Nanobody substitutions against ferrous iron transport protein A

The surface this nanobody covers on ferrous iron transport protein A, from Bacillota, is made of strands, short loops and neighbouring helices, with hydrophobic side chains set among polar ones. All structures and binding changes described here are computed, and none has been checked by experiment.

Target sequence: MTLDLIKRGQCFKINRIDNETVRSQAIRFGIAEGEWLTCEEVVPAGPIVIRKNRQQIAMGRQLAKEISISLN

Starting nanobody: DVQLVESGGGLVQAGGSLRLSCAASGFTFSSYSMYWGRQAPGKGREWVSGIESGDGSTAYASSVKGRFTISRDNAKNTLYLQMNNLKPEDTALYYCVKGSDNGNIIYSRTGGLFYWGQGTQVTVSS

Computed backbone of the complex, before any changes:
Amino acid sequence: MTLDLIKRGQCFKINRIDNETVRSQAIRFGIAEGEWLTCEEVVPAGPIVIRKNRQQIAMGRQLAKEISISLN
Amino acid sequence: DVQLVESGGGLVQAGGSLRLSCAASGFTFSSYSMYWGRQAPGKGREWVSGIESGDGSTAYASSVKGRFTISRDNAKNTLYLQMNNLKPEDTALYYCVKGSDNGNIIYSRTGGLFYWGQGTQVTVSS
Repeated sequence: MTLDLIKRGQCFKINRIDNETVRSQAIRFGIAEGEWLTCEEVVPAGPIVIRKNRQQIAMGRQLAKEISISLN
Repeated sequence: DVQLVESGGGLVQAGGSLRLSCAASGFTFSSYSMYWGRQAPGKGREWVSGIESGDGSTAYASSVKGRFTISRDNAKNTLYLQMNNLKPEDTALYYCVKGSDNGNIIYSRTGGLFYWGQGTQVTVSS
């Protein structure tokens, strides 16, 4: 499934990010393939907010559609 | 300077309707997704609705879906929330919220990811 379908509170693993530009941006914020992360918020018609350690990272829905994930 | 000025709140009986407005300035309104949030007494903030900058797609929290309608008028730099069939649990301070949606990863460090207005009070009596 893709990250844009995530629900608040779900833990997920990044399987792959095929878009090279998206992958490069994600790595800068510590979001890489194989990482386990938690969805903090899902803003209606807005970004997916991911929690990594103490950081919150907002990701637009268009970018989230390009990120393959697995649920726990 | 980003400014968001909410209006249209008030006291209304259950089953009634209100239309909230948010006058926006200090940024290119049409380029940003916009949202409504609310905070009921003694509770945390919650998202109510959003509208995307691009195709104008809308989404709603399950608690308001079918009763509330978000809209925007880019020519007037104004965001709206039509609230119908109001219930006492809708009583809250309603906030206009500006996003930072530019299609890139948006990163929060120590500040908020969103800009929130001062809010307009909606009180629904039973």

Residues are numbered sequentially along each chain, rather than by an antibody scheme. Every substitution is in the binder, and each candidate is compared with the parent, the best design so far.

1. Say we put F114D into CDR3. Gain, loss, or no real change in predicted binding? A loss. F114 rests against target V43 and P47, whereas the aspartate candidate has no reliable bound model. A small charged group is probably a poor replacement for an aromatic ring on this hydrophobic patch.

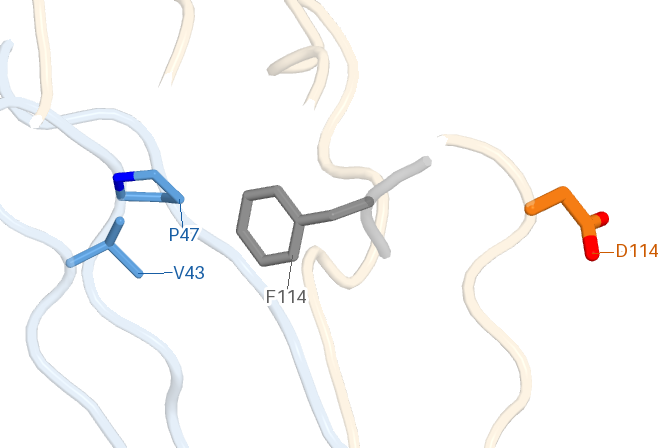
F114D beside target V43 and P47, overlaid on the parent's pose, with the old side chain gray, the new one orange and target residues blue. The close-ups each come from a single predicted structure, whose polar contacts are dashed; only those that persist from model to model count as bonds in the text.

2. Categorise I51K, in CDR2: is it predicted to be affinity-enhancing, affinity-reducing or affinity-neutral? Affinity-neutral. Isoleucine and lysine both just graze target A45, so the new charge seems to have little bearing on the interface. The parent stays.

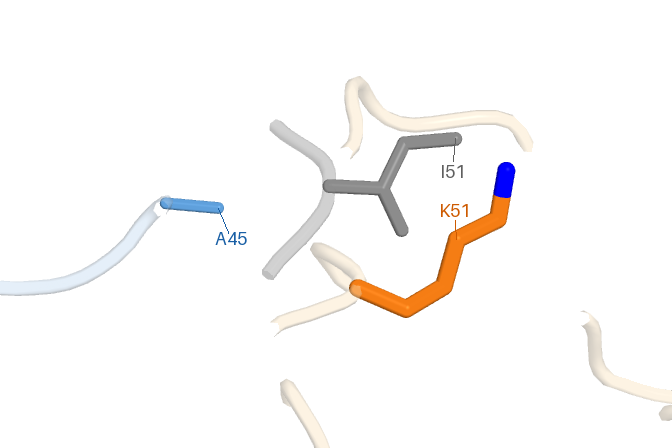
I51K with target A45.

3. True or false: I105L and Y107T together, both in CDR3, would cost the binder some binding. False; predicted binding is retained. I105 brushes target Q25, A58, M59 and L63, while leucine settles against A26, F29 and M59. Y107 skims F29, Q56 and I57, while threonine leans on F29 and Q55. The closer contacts bring no net benefit, and neither substitution is kept.

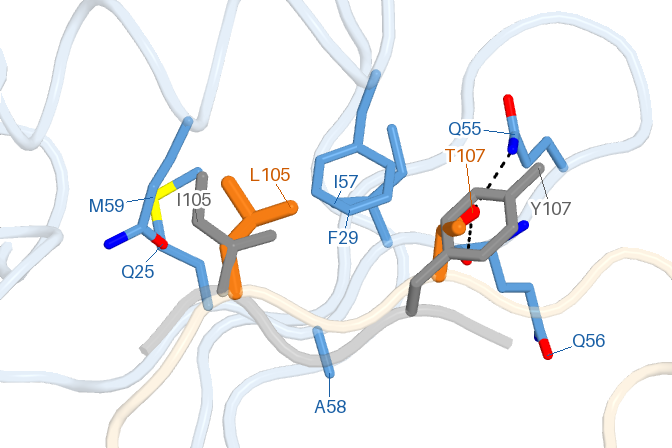
I105L and Y107T with target Q25, F29, Q55, Q56, I57, A58 and M59.

4. Does G103D, in CDR3, reduce affinity for the target? No, predicted affinity increases. Glycine lightly touches target L63, aspartate lightly touches both G60 and L63, and binder S108 gains contact with target Q55. These small changes do not fully explain the gain, though replacing a flexible glycine may steady the loop. G103D is carried forward.

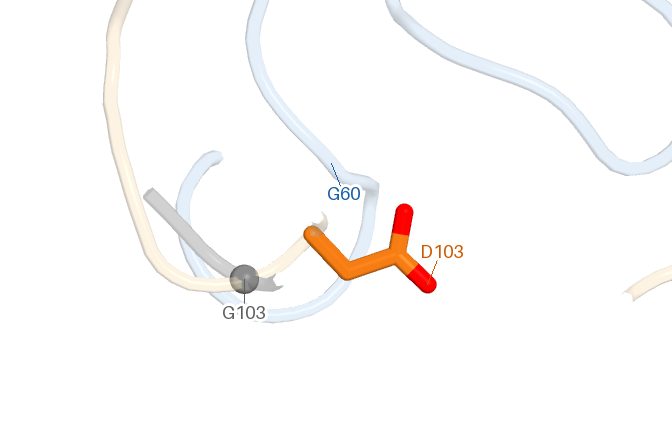
G103D with target G60.

5. If A59Y, in CDR2, were the only difference from the parent, would binding remain the same? No, it is predicted to fall sharply. The alanine methyl fits against target P44 and A45, and with tyrosine the complex cannot be modelled reliably. The ring probably needs more room than this spot offers.

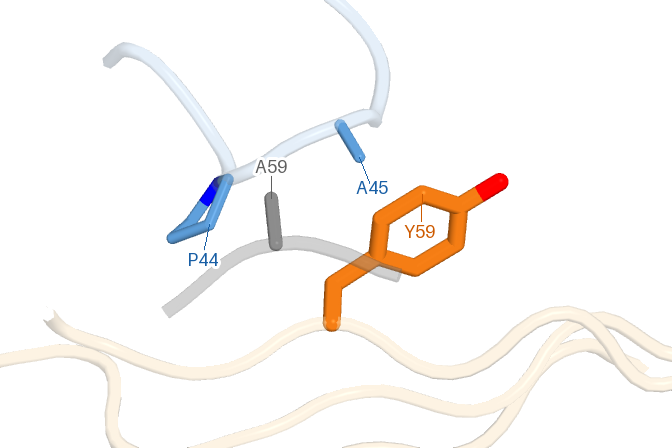
A59Y with target P44 and A45.

6. Does S33D, in CDR1, undermine what the parent already does well? Yes, predicted binding weakens. Serine has no consistent target contact, while aspartate grazes target A45, and binder I105 comes to rest on target Q25. The contacts offer no clear cause, although a carboxylate may be uncomfortable beside a nonpolar loop.

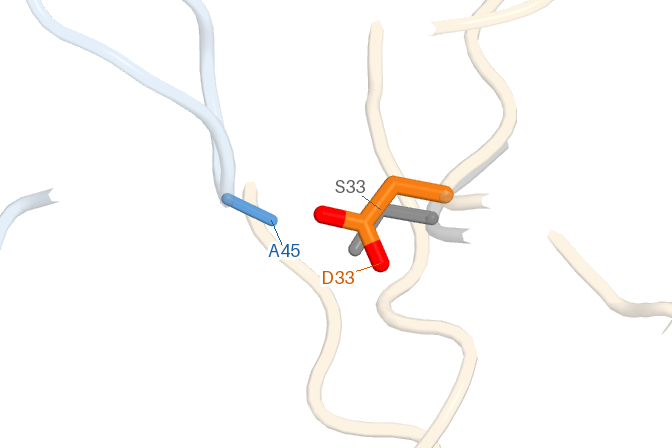
S33D with target A45.

7. Say we combine Y35F in CDR1 with I106D in CDR3. Gain, loss, or no real change? A large predicted loss. In the parent, Y35 lies against target V43 and G46, while I106 nestles among Q25, A26, F29 and M59 and makes a backbone hydrogen bond to Q25. No dependable pose emerges for the pair. Burying a charge in that hydrophobic pocket could be costly, but this candidate cannot separate the two effects.

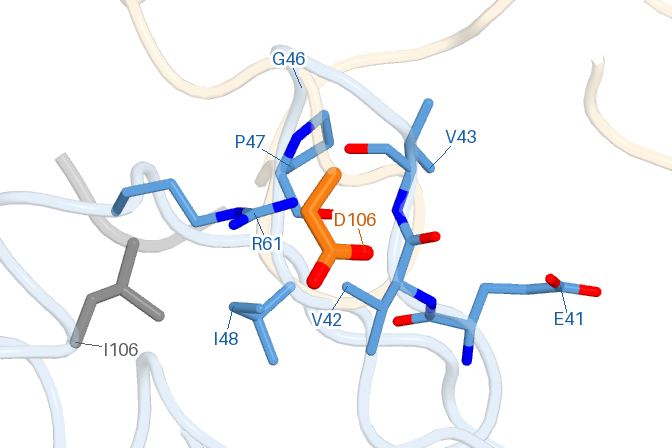
I106D overlaid on the parent's pose, with target E41, V42, V43, G46, P47, I48 and R61.

8. Categorise G50K, in CDR2: is it expected to enhance affinity, reduce it or leave it alone? It greatly reduces predicted affinity. G50 just reaches target P44 and A45, and the lysine candidate has no convincing placement. A long, charged side chain probably crowds a space that glycine leaves open for the target's loop.

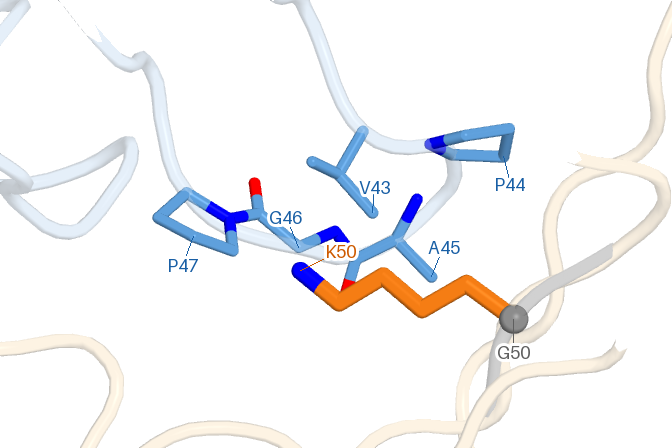
G50K overlaid on the parent's pose, with target V43, P44, A45, G46 and P47.

9. True or false: A59V would cost the binder some binding. True, and the predicted loss is large. Alanine's fit against target P44 and A45 gives way to an uncertain pose. Valine is hydrophobic and only modestly bigger, so its sharing tyrosine's fate suggests a tight size limit.

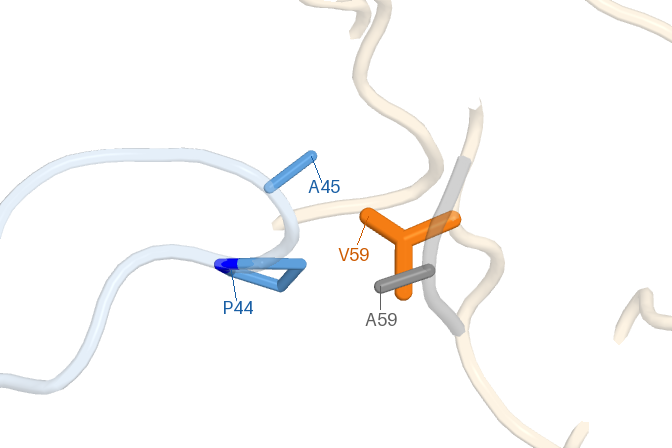
A59V with target P44 and A45.

10. Does Y35F alone reduce affinity? Yes, predicted affinity decreases. Tyrosine covers target V43 and G46, but phenylalanine yields no trustworthy complex. The hydroxyl appears to matter, although no hydrogen bond to the target explains why. The drop is smaller than in candidate 7, suggesting that I106D did additional harm there.

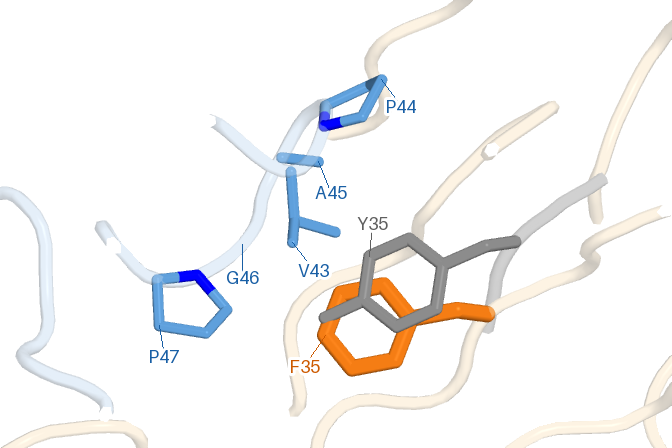
Y35F with target V43, P44, A45, G46 and P47.

11. If I106F were the only difference from the parent, would binding remain the same? No, it is predicted to decrease. Phenylalanine keeps isoleucine's neighbours, target Q25, A26, F29 and M59, and also reaches V22, I31, L63 and I67. However, the backbone hydrogen bond to Q25 disappears, binder L113 leaves target A58, and binder F114 leaves target V49. The larger ring may fill the pocket at the expense of the rest of CDR3.

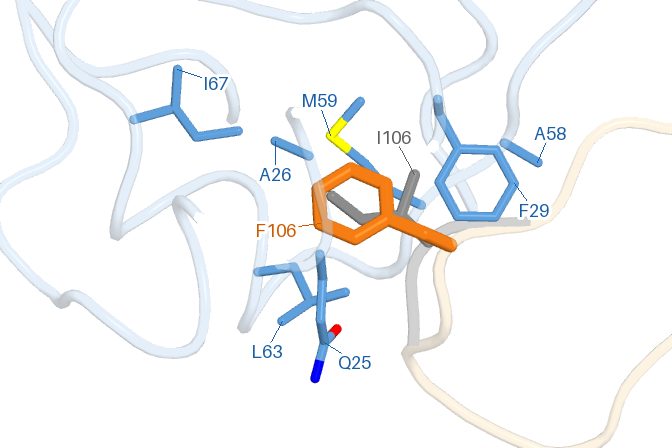
I106F with target Q25, A26, F29, A58, M59, L63 and I67.

12. Does I105E undermine what the parent already does well? No, it keeps pace in the predictions. Glutamate, like isoleucine, only skims target Q25, A58, M59, G60 and L63, and binder F114 loses contact with target V49. Tolerance of a charge suggests that this side chain contributes little. The parent stays.

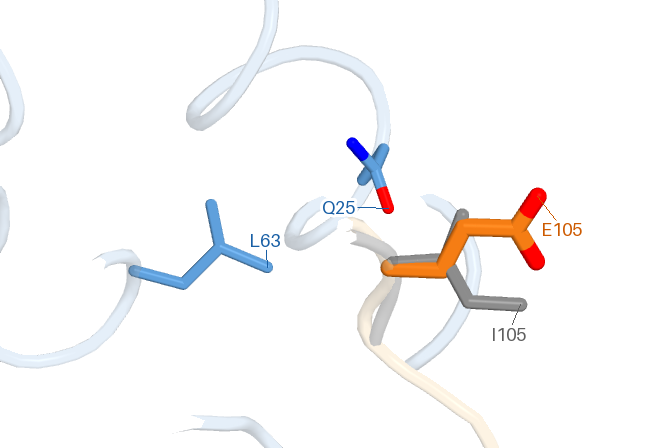
I105E with target Q25 and L63.

13. Say we introduce I105G. Gain, loss, or no real change? A predicted gain. Isoleucine's glancing contacts give way to a hydrogen bond between the backbones of binder G105 and target G60. Binder I106 adds contact with target L63, while binder S108 eases off target F29. Removing the side chain probably lets the main chain approach more closely or bend more freely. I105G joins the parent.

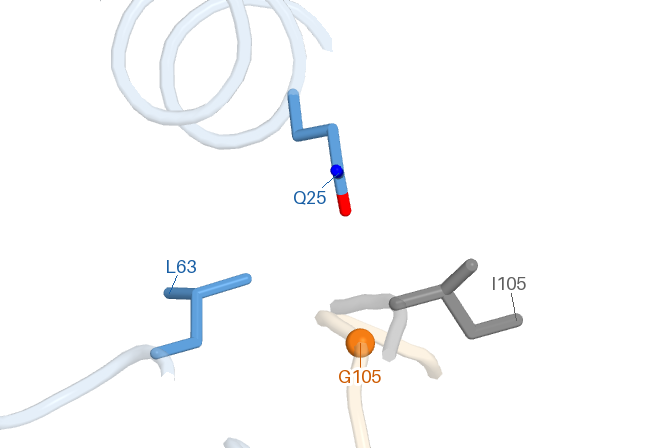
I105G with target Q25 and L63.

14. Categorise R109Y, in CDR3: is it predicted to be affinity-enhancing, affinity-reducing or affinity-neutral? Affinity-enhancing. Arginine has no consistent partner, whereas tyrosine lies across target V49, Q56 and A58 and pairs its backbone with that of Q56. The flat ring seems well suited to this strand surface. Binder E52 gains a hydrogen bond to target Q62, and binder D103 a backbone bond with target R61. Meanwhile, framework W47 trades its hydrogen bond to target E41 for packing, and binder S108 loses its contact with target Q55 and its bond to Q56. R109Y is kept.

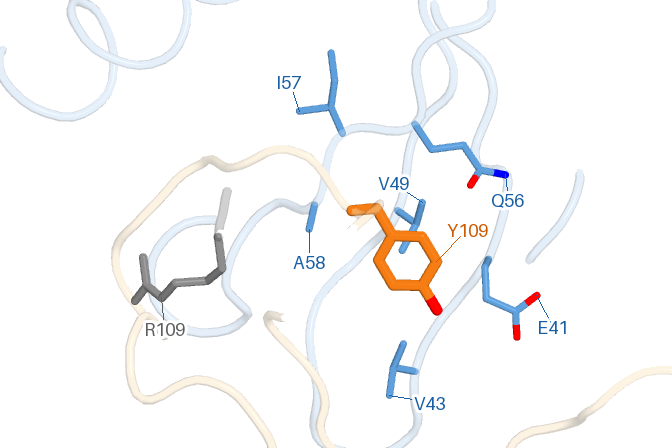
R109Y with target E41, V43, V49, Q56, I57 and A58, the old binder overlaid on the new pose.

15. True or false: A59F together with I106L would cost the binder some binding. True, predicted binding drops steeply. In the parent, A59 meets target P44 and A45, and I106 fills the pocket of Q25, A26, F29, M59 and L63, its backbone bonded to Q25. The candidate has no reliable pose. Earlier results make crowding at position 59 plausible, but neither substitution is isolated here.

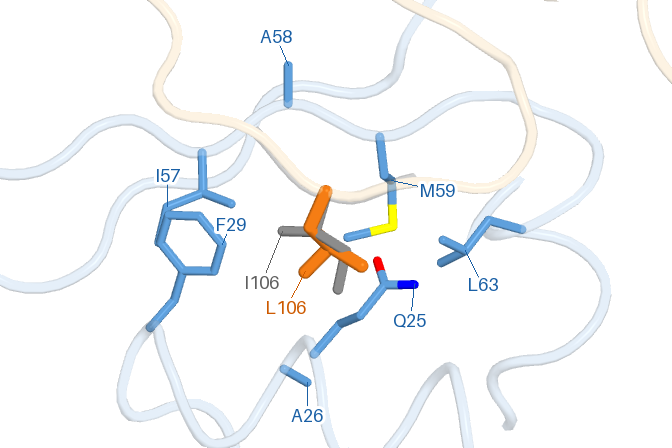
I106L with target Q25, A26, F29, I57, A58, M59 and L63.

16. Do S108P and L113K together, both in CDR3, reduce affinity? No, predicted affinity increases. Serine only brushes target F29 and Q56, while proline sits firmly against F29. Neither leucine nor lysine at 113 has a steady target contact in these models. Proline may supply a nonpolar surface and stiffen the loop, though the credit belongs to the pair. Both are carried forward.

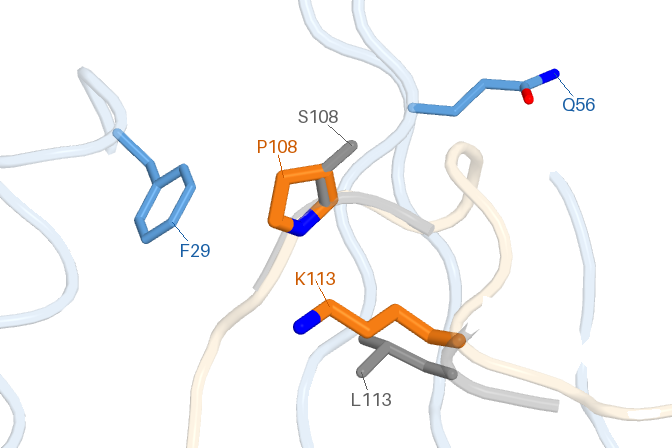
S108P and L113K with target F29 and Q56.

17. If D103P and Y109R were the only differences from the parent, would binding remain the same? No, it is predicted to decrease. Proline keeps aspartate's backbone bonds to target R61 and Q62, adds one to L63 and presses against Q62. Arginine retains tyrosine's contacts with V49 and Q56 and loses A58, but adds a salt bridge to E41 and a further hydrogen bond to Q56. Binder W47 returns from packing to hydrogen bonding with target E41. The added bonds do not explain the loss, which fits the earlier preference for tyrosine but could involve either substitution.

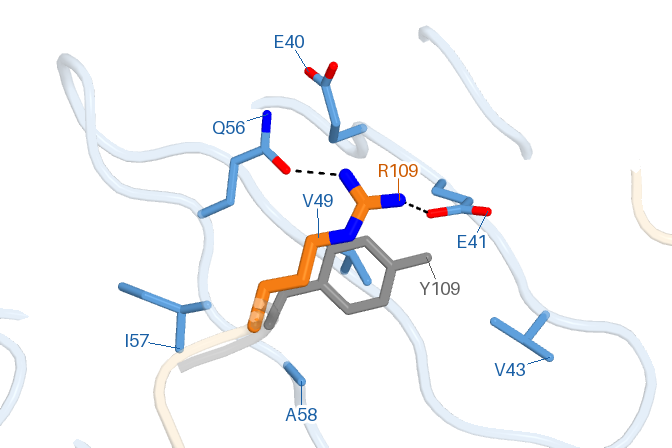
Y109R with target E40, E41, V43, V49, Q56, I57 and A58.

18. Does I106L alone undermine what the parent already does well? Yes, predicted binding declines. Leucine keeps contact with target A26, F29, M59 and L63, adds I57, and swaps packing against Q25 for a backbone hydrogen bond. Binder E52 loses its bond to target Q62, and binder G105 its bond to target G60. The two side chains are equal in size, so their different branching probably shifts the loop.

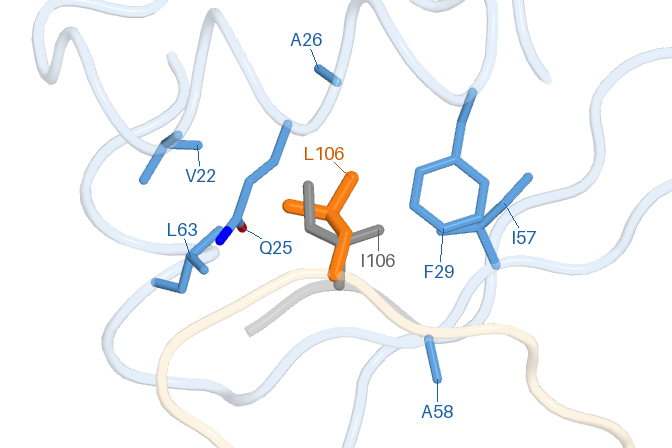
I106L with target V22, Q25, A26, F29, I57, A58 and L63.

19. Say we make S33G. Gain, loss, or no real change? No real change is predicted. Serine now grazes target A45, and glycine has no lasting contact, so little seems to depend on that touch. The parent stays.

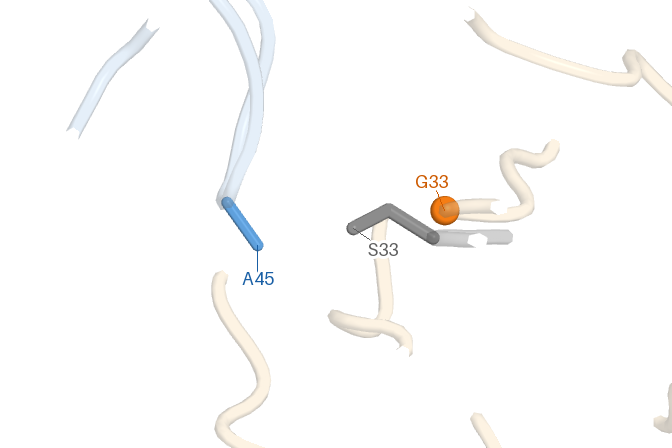
S33G with target A45.

The best design is candidate 16, which carries G103D, I105G, S108P, R109Y and L113K. Its modelled interface is confident, and it is predicted to bind far better than the starting nanobody.

Final nanobody: DVQLVESGGGLVQAGGSLRLSCAASGFTFSSYSMYWGRQAPGKGREWVSGIESGDGSTAYASSVKGRFTISRDNAKNTLYLQMNNLKPEDTALYYCVKGSDNDNGIYPYTGGKFYWGQGTQVTVSS

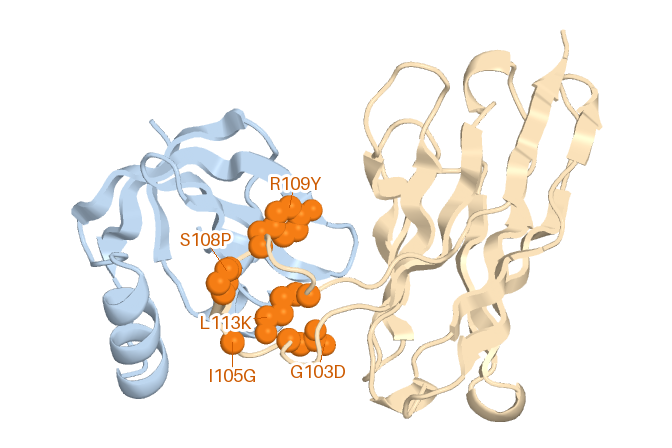
The final complex, with the target pale blue, the binder pale orange and side chains that differ from the start as orange spheres.

Around the target's stretch from V43 to P47, the predictions favor a close, largely nonpolar fit from binder Y35, W47, A59 and F114. Keep the tyrosine hydroxyl at 35, the aromatic ring at 114, and the small residues G50 and A59. Avoid enlarging A59, and avoid lysine at 50 or aspartate at 33 or 114.

In the target pocket formed by Q25, A26, F29, M59 and L63, the predictions favor isoleucine at binder position 106 over leucine or phenylalanine. Nearby, they favor tyrosine at 109 across target V49, Q56 and A58. Proline at 108 against target F29 is also supported, though only in combination with K113.

The modelled interface also relies on backbone pairing: binder D103 with target R61 and Q62, G105 with G60, Y107 with A58, and Y109 with Q56. Binder E52 adds a hydrogen bond to target Q62. The predictions favor aspartate over glycine at 103 and no side chain at 105, and they warn against adding local contacts at the cost of the fit along the rest of CDR3.